# Minibinder design against the YsxB-like protein

The target was the YsxB-like protein.

Target sequence: MIKLTSQSNGDQIRIMVSGHAGAGPHGYDLVCAAVSALTQSLEINAERAETFDKAGLSEIDMPYCIVNMVLYKAYLRSMRVLADQYPDNIAIGDIAEDQE

Starting binder sequence: SEEERYRERAKRLARDLLEEAREKGLSPEETIARILERMRKLRNSEEALYIVLYFNRGIVELVRTGSPEEALERFERQ

Predicted starting complex, target first:
Amino acid sequence: MIKLTSQSNGDQIRIMVSGHAGAGPHGYDLVCAAVSALTQSLEINAERAETFDKAGLSEIDMPYCIVNMVLYKAYLRSMRVLADQYPDNIAIGDIAEDQE
Amino acid sequence: SEEERYRERAKRLARDLLEEAREKGLSPEETIARILERMRKLRNSEEALYIVLYFNRGIVELVRTGSPEEALERFERQ
Repeated sequence: MIKLTSQSNGDQIRIMVSGHAGAGPHGYDLVCAAVSALTQSLEINAERAETFDKAGLSEIDMPYCIVNMVLYKAYLRSMRVLADQYPDNIAIGDIAEDQE
Repeated sequence: SEEERYRERAKRLARDLLEEAREKGLSPEETIARILERMRKLRNSEEALYIVLYFNRGIVELVRTGSPEEALERFERQ
């Protein structure tokens, strides 16, 4: 099961996602492939992001700025769409957003 | 406006990727991998941000439909 949590405030955005590196026999787990690609999209394109990746665990820590907020909101929306369609595969955990 | 030009070009690039995937009979997974590969080659620019957003939209549609053909149809209805 893929699990997503995040925390954001006026300084930093931190994202943790796990369970997305699994490829079953025959590599048919499209949901995992998509989550991995969406997460890598964020890692590639975020400004001044610090990333940590190992075996199905990804952590992204990035400063709060306009570009990063746009990418983050799009990522959350994408993950919610997938979780709504695949509730047995994706669990959206705590999404903690503090205002500045 | 320049912003409109960036959005139109970005949407077309994503559409063209989905169209090519349909024409070549690529699996959704192969199509997603191809999108990510193109994303890694983008140069840092304002236009690139729009391209990333539309590429991500394409990935979501591929998952929702399981098919480059249906993903393309949904993508164009935006």

All structures and binding outcomes described here were predicted by computation rather than measured.

## Binder helix 3, positions 59 to 64

The first trial put phenylalanine in place of the binder's Val63, and computed binding went down relative to the template (the best design so far, here the starting one). Valine had nestled among the target's Leu30, Val31, Ala34, Leu82 and Tyr86, with a backbone hydrogen bond to Tyr86. Phenylalanine reached the same residues but lost that bond, and the backbone bond from binder Arg64 to target Gln85 went too. The ring was probably too bulky for this largely nonpolar pocket, and valine was kept.

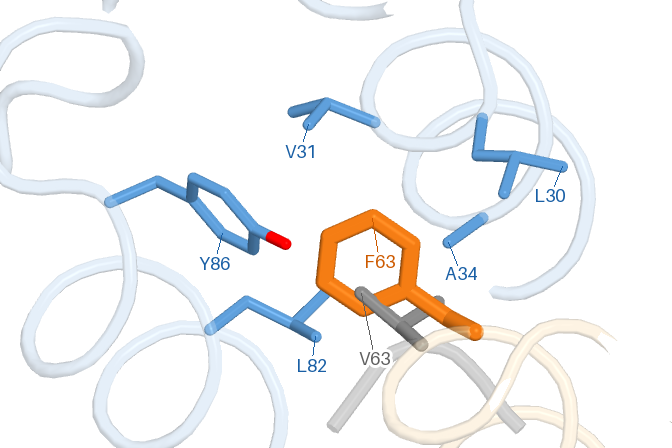
Phenylalanine in place of binder Val63, with the old side chain in gray, the new one in orange, and target Leu30, Val31, Ala34, Leu82 and Tyr86 in blue. Throughout, dashed lines are the polar contacts of just the one model drawn; the discussion ignores those that don't recur across predictions.

With leucine in place of Ile59, the binder ranked lower than the template. Both side chains lay against target Ala34 and Leu38, but the hydrogen bond from binder Asn56 to target Ser41 disappeared in the variant. Leucine differs from isoleucine only in where it branches, which suggests that shape mattered here as well as hydrophobicity.

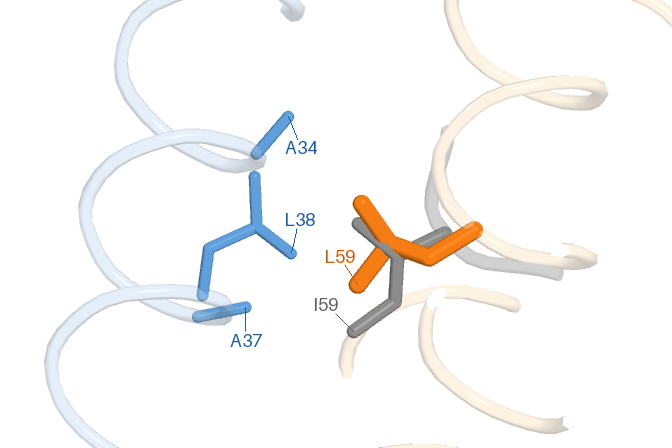
Leucine in place of binder Ile59, beside target Ala34, Ala37 and Leu38.

Tryptophan in place of Ile59 made a far poorer predicted binder. The variant could not be placed reliably on the target, so its contacts were unknown. Most likely the space that isoleucine filled against target Ala34 and Leu38 could not hold a large, rigid ring system. Ile59 stayed in the template.

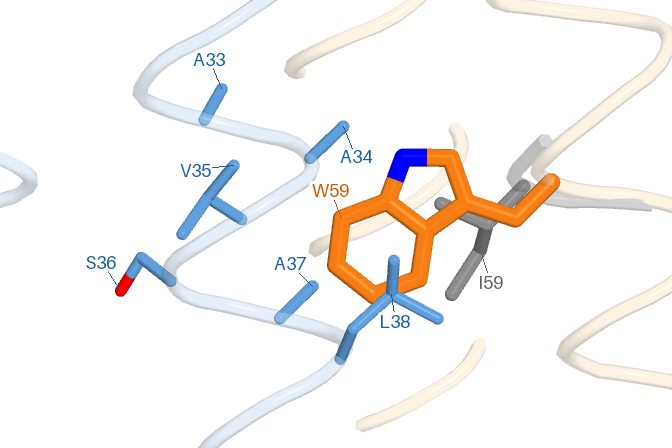
Tryptophan in place of binder Ile59, overlaid on the template's pose, with target Ala33, Ala34, Val35, Ser36, Ala37 and Leu38.

Glutamine in place of the binder's Arg64 left computed binding about the same. Arginine had rested on target Val81 and Gln85. Glutamine gave up Val81 but stayed against Gln85, keeping the backbone hydrogen bond to it and adding one from its side chain. The new polar contact may have offset the lost packing, and the substitution was not adopted.

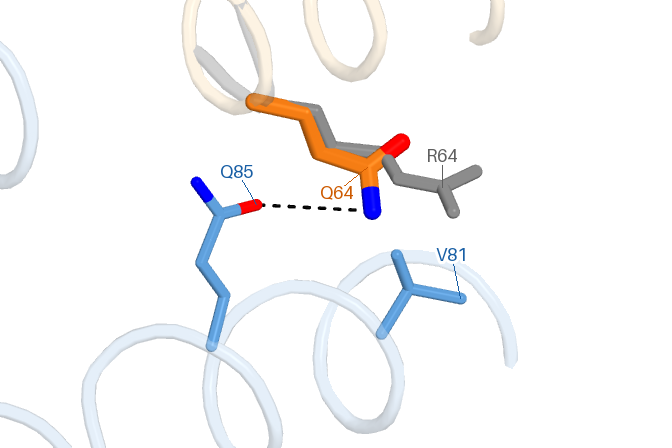
Glutamine in place of binder Arg64, near target Val81 and Gln85.

Alanine in place of the binder's Val60 was computed to be strongly unfavorable. Valine had sat against Ser78 and Val81 on a target helix, whereas the variant had no dependable binding geometry. Alanine's lone methyl group probably fell short of that helix, leaving a gap in the interface.

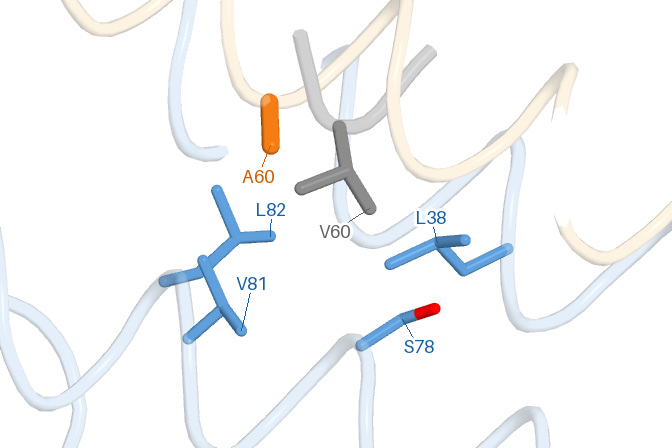
Alanine in place of binder Val60, with target Leu38, Ser78, Val81 and Leu82.

## Binder helices 2 and 3, in and around the contact face

The next trial put serine in place of Ile32, on binder helix 2, and the design ranked far lower. Isoleucine had only grazed target Leu30, Ala33, Ala34 and Ala37, yet without it the predicted complex became uncertain. Such light contacts hardly explained so large a drop. Isoleucine may have covered this nonpolar patch or supported the binder's own fold, and a small polar residue would do neither well.

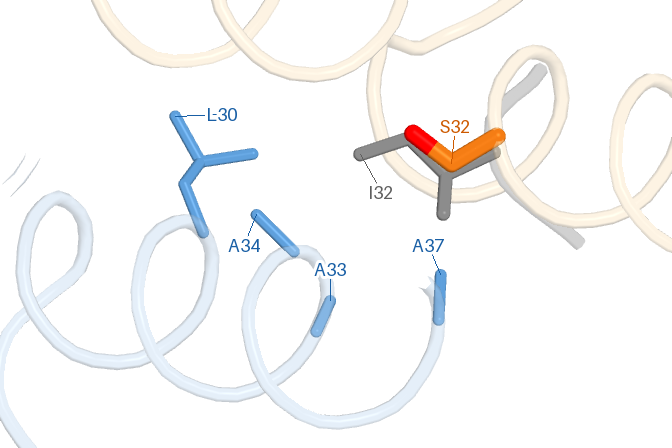
Serine in place of binder Ile32, facing target Leu30, Ala33, Ala34 and Ala37.

Isoleucine in place of Gly58, on binder helix 3, gave a better predicted binder. Neither residue made lasting contact with the target, and the only contact change was that binder Val63 no longer rested on target Ala34, so the interface did not account for the gain. Glycine tends to destabilize helices, and isoleucine may have steadied this one or filled space within the binder. The design with Ile58 became the template.

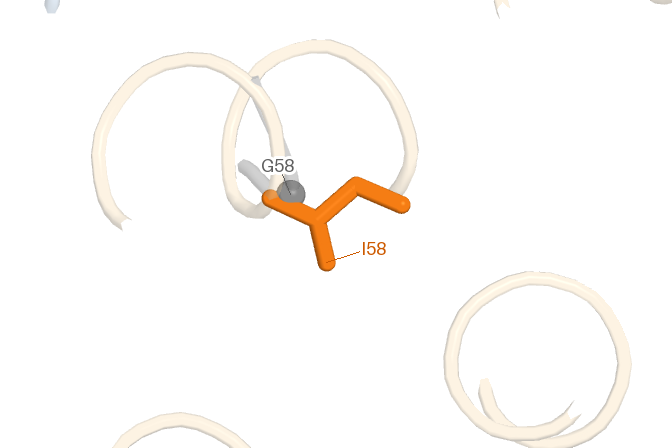
Isoleucine in place of binder Gly58, with no target residue near enough to be drawn.

Tyrosine in place of the binder's Val60, together with glutamine in place of its Arg64, sent computed binding down sharply. In the template, Val60 met target Ser78 and Val81, and Arg64 met target Val81 and Gln85. The variant yielded no trustworthy arrangement to compare. Since glutamine alone had been neutral in the earlier template, tyrosine was the likelier cause. Taken with the alanine result, this pointed to a site suited to something of about valine's size.

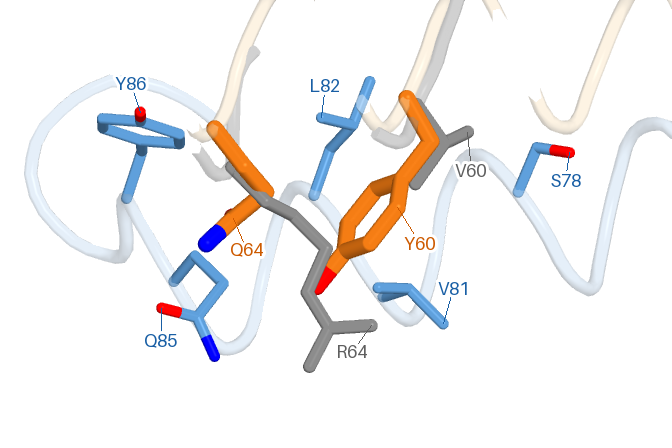
Tyrosine in place of binder Val60 and glutamine in place of binder Arg64, with target Ser78, Val81, Leu82, Gln85 and Tyr86.

A binder with lysine in place of Arg40 and glutamate in place of Val63 ranked far below the template. Arg40 had hydrogen bonded to target Gln40 and leaned on target Ile44, while Val63 sat among target Leu30, Leu82 and Tyr86. The prediction did not settle on a bound position for the variant. Burying glutamate's charge in a nonpolar pocket seemed the more probable cost, although neither substitution was tested alone.

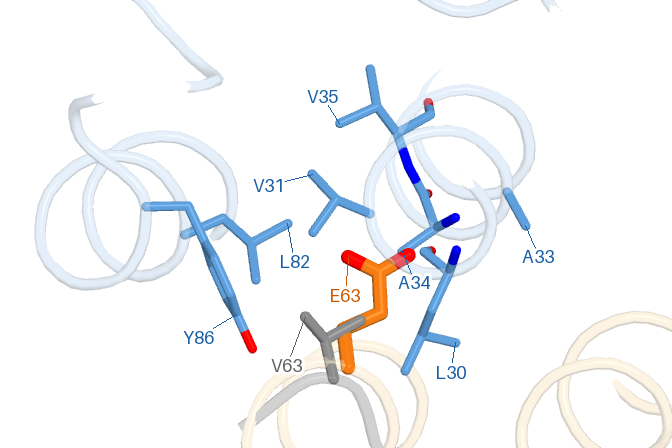
Glutamate in place of binder Val63, overlaid on the template's pose, with target Leu30, Val31, Ala33, Ala34, Val35, Leu82 and Tyr86.

Alanine in place of the binder's Leu62 was predicted to diminish binding. Leucine had just brushed target Leu30, and alanine made no consistent contact with the target. With so little changed at the interface, leucine's contribution may have come from packing within the binder, next to the pocket-filling Val63. The template kept Leu62.

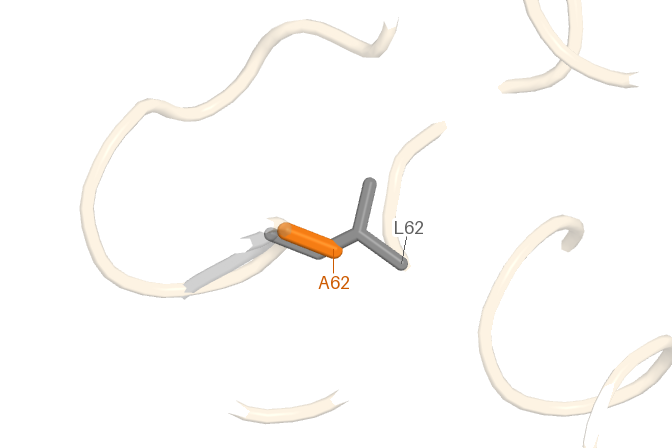
Alanine in place of binder Leu62, with no target residue close enough to show.

Serine in place of Leu36 on binder helix 2, combined with alanine in place of Glu69 on helix 4, ranked higher than the template. Leucine had pressed against target Gln40, whereas serine only skimmed target Ala37 and Gln40. Position 69 had no stable target contact before or after, and the hydrogen bond from binder Asn56 to target Ser41 was lost. These changes did not explain the improvement, and neither substitution could be credited separately. Both were carried into the new template.

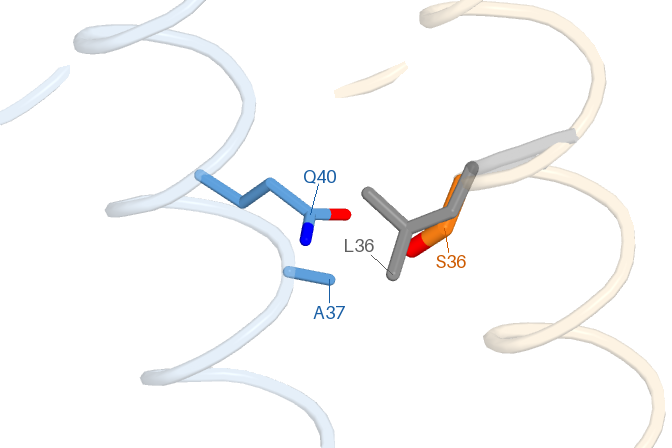
Serine in place of binder Leu36, beside target Ala37 and Gln40.

With phenylalanine in place of the binder's Leu62, computed binding went down steeply. The template's leucine still made only glancing contact with target Leu30, and the variant had no reliable placement. Both a smaller and a larger side chain had now fared worse, consistent with leucine fitting a confined space in the binder's own structure.

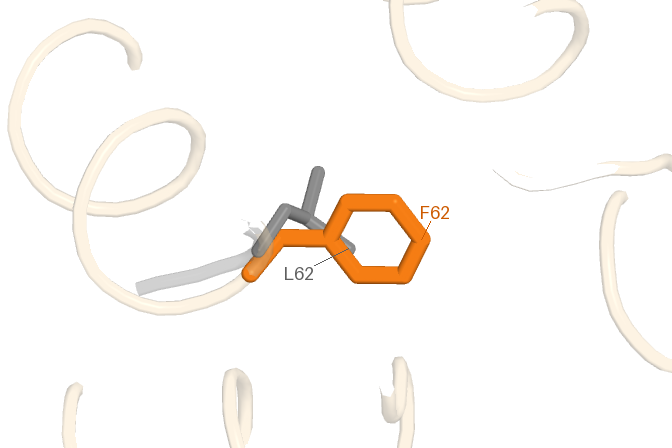
Phenylalanine in place of binder Leu62, with no target residue near enough to appear.

## Opposite target residues 37 to 45

Aspartate in place of Met39, on binder helix 2, produced a far better predicted binder. Methionine had simply lain against target Ser41. Aspartate kept that contact and formed hydrogen bonds to target Ser41 and Asn45. A carboxylate is a good acceptor for serine's hydroxyl and asparagine's amide, so it probably matched this polar patch much better. The gain came despite the loss of hydrogen bonds from binder Arg40 to target Gln40 and from the backbone of binder Arg64 to target Gln85. Asp39 joined Ser36, Ile58 and Ala69 in the template.

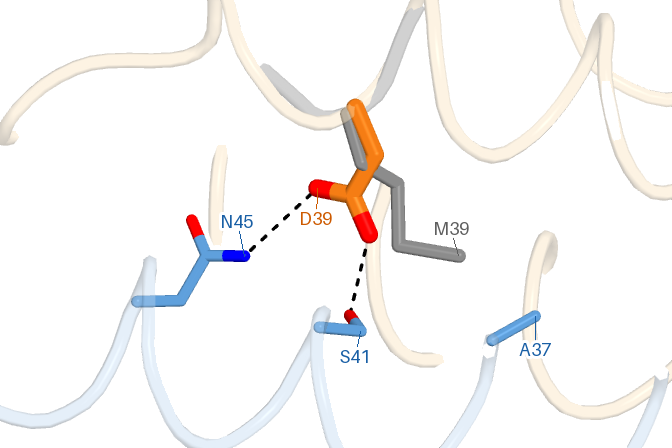
Aspartate in place of binder Met39, with target Ala37, Ser41 and Asn45.

Isoleucine in place of the binder's Ser36 ranked about level with the template. Serine had scarcely reached target Ala37, while isoleucine made contact with target Gln40, Ser41 and Ile44. Binder Arg40 and Arg43 also settled against target Ile44, although binder Asp39 lost its packing against target Ser41. The broader contact brought no predicted benefit, suggesting that little depended on this side chain. Serine stayed.

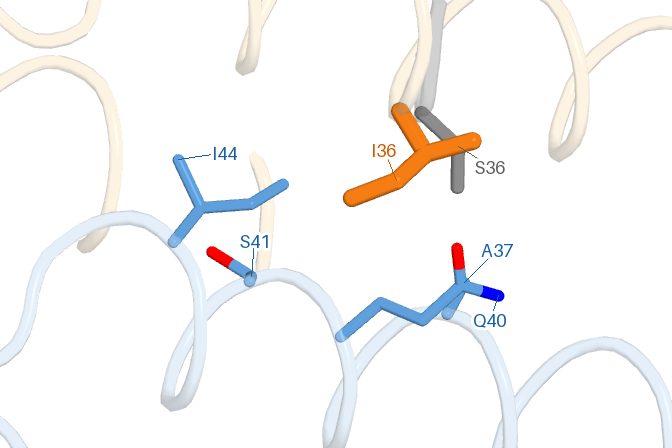
Isoleucine in place of binder Ser36, with target Ala37, Gln40, Ser41 and Ile44.

Serine in place of Val52, on binder helix 3, was computed to be roughly neutral. Valine's packing against target Asn45 and Leu71 gave way to a hydrogen bond with target Ser41. Nearby, binder Asp39, Arg40 and Arg43 gained contacts with target Ile44, while Asp39 again lost its packing against Ser41. At this border between polar and nonpolar surface, either kind of interaction apparently served. The template retained valine.

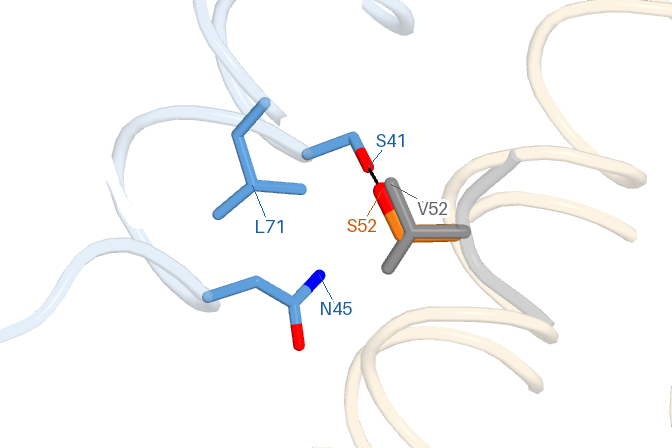
Serine in place of binder Val52, near target Ser41, Asn45 and Leu71.

## Around target Ala34 and Leu71

Valine in place of the binder's Ile32 made no appreciable difference to computed binding. In this template isoleucine rested on target Ala34. Valine met target Ala33 instead, and the backbone hydrogen bond from binder Arg64 to target Gln85 returned. Unlike serine, valine preserves a branched nonpolar side chain, which may be what the position needed. The template was left unchanged.

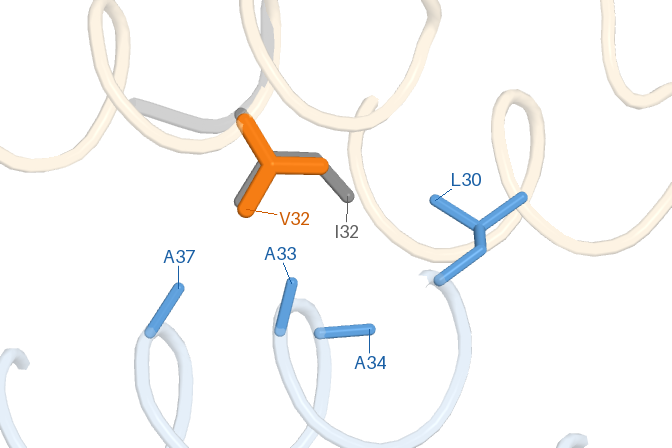
Valine in place of binder Ile32, with target Leu30, Ala33, Ala34 and Ala37.

With isoleucine in place of Leu49, on binder helix 3, the design ranked about the same. Leucine had contacted target Val70 and Leu71, and isoleucine shifted to target Val67 on the same helix. One nonpolar contact seemed to stand in for another, and leucine was retained.

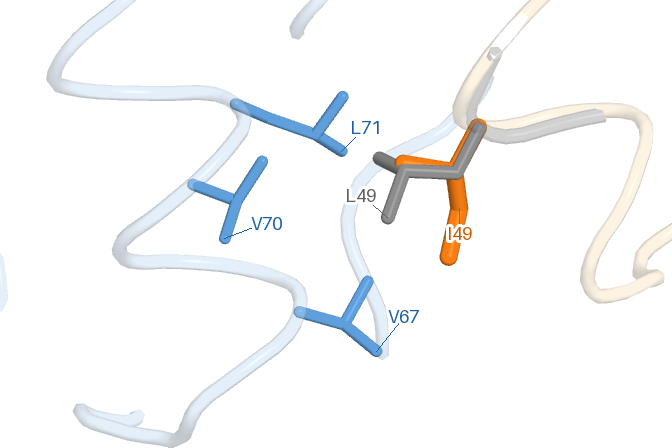
Isoleucine in place of binder Leu49, beside target Val67, Val70 and Leu71.

Tyrosine in place of the binder's Ile32 was predicted to diminish binding greatly. Where isoleucine had met target Ala34, the ring spread over target Ala33, Ala34 and Ala37, and binder helix 2 gained contacts with target Gln40 and Ile44. However, binder Glu29 came away from target Leu30, and binder Val60 from target Val81. The bulky ring may have wedged against these small alanines and tilted the binder, so that the added contacts came with a worse overall fit.

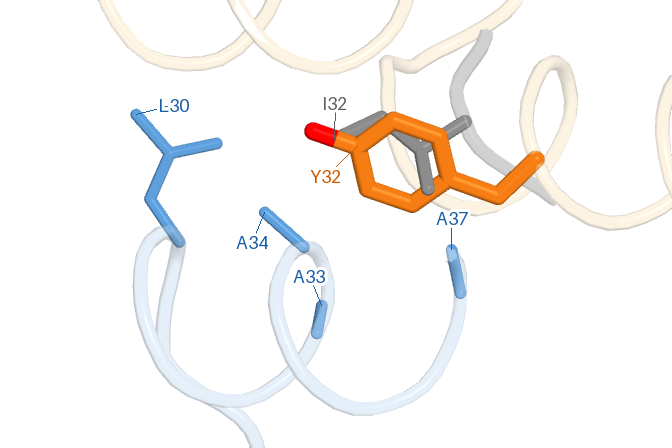
Tyrosine in place of binder Ile32, with target Leu30, Ala33, Ala34 and Ala37.

Lysine in place of the binder's Leu49 left computed binding essentially unchanged. Leucine's contacts with target Val70 and Leu71 shrank to a light touch on Leu71, while binder Arg40 gained contact with target Ile44. Tolerance of both isoleucine and lysine suggested a peripheral position, where a charge could remain in water. The substitution was not carried forward.

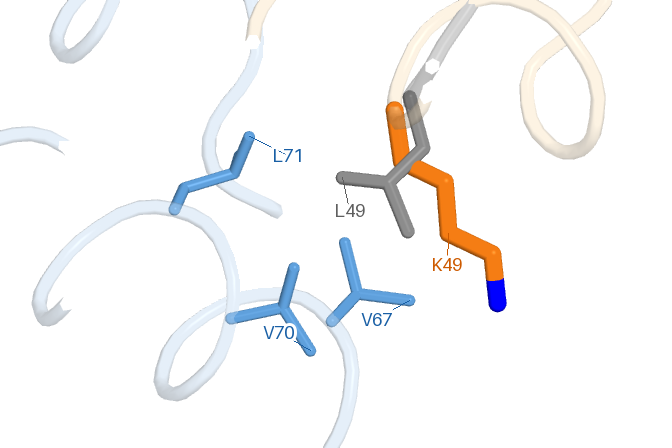
Lysine in place of binder Leu49, near target Val67, Val70 and Leu71.

## The whole interface

The best design overall was the template that emerged from the Asp39 trial. It carried serine in place of Leu36, aspartate in place of Met39, isoleucine in place of Gly58 and alanine in place of Glu69. It ranked far higher than the starting design, and its interface was predicted with confidence.

Final binder sequence: SEEERYRERAKRLARDLLEEAREKGLSPEETIARISERDRKLRNSEEALYIVLYFNRIIVELVRTGSPAEALERFERQ

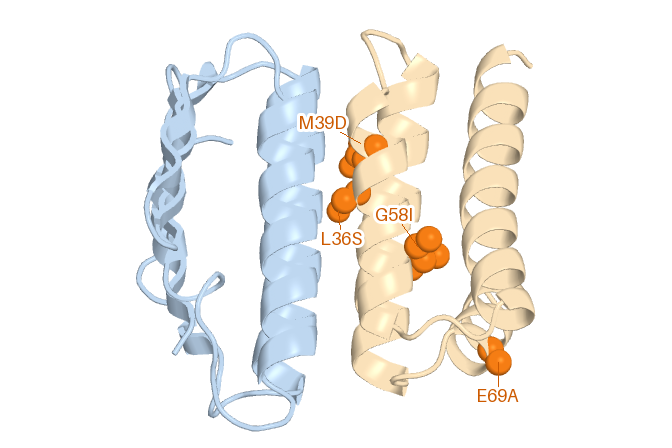
The whole final complex, with the target in pale blue, the binder in pale orange, and side chains that differ from the start as orange spheres.

Against this target, the predictions favored compact, branched nonpolar side chains across the hydrophobic part of the site. Binder Ile59 lay on target Ala34 and Leu38, binder Val60 on target Ser78 and Val81, and binder Val63 among target Leu30, Leu82 and Tyr86. Isoleucine or valine suited binder position 32, opposite the target's alanines. At the polar patch formed by target Ser41 and Asn45, the predictions favored a short hydrogen bond acceptor, and aspartate at binder position 39 gave the largest computed gain.

Positions with little or no target contact also mattered, perhaps through the binder's fold: isoleucine was favored over glycine at 58, and leucine over alanine or phenylalanine at 62. Binder Ser36 and Ala69 were supported only as a pair. Single substitutions at binder positions 36, 49, 52 and 64 changed contacts without appreciably moving predicted binding, so these looked the most open to variation.

The predictions disfavored aromatic rings at binder positions 32, 59, 62 and 63, and probably at 60. They also went against serine at 32, alanine at 60, even the modest change to leucine at 59, and probably a charge at 63. What they favored was a close match in size and shape on the nonpolar surface, with hydrogen bonds from binder position 39 to the polar patch beside it.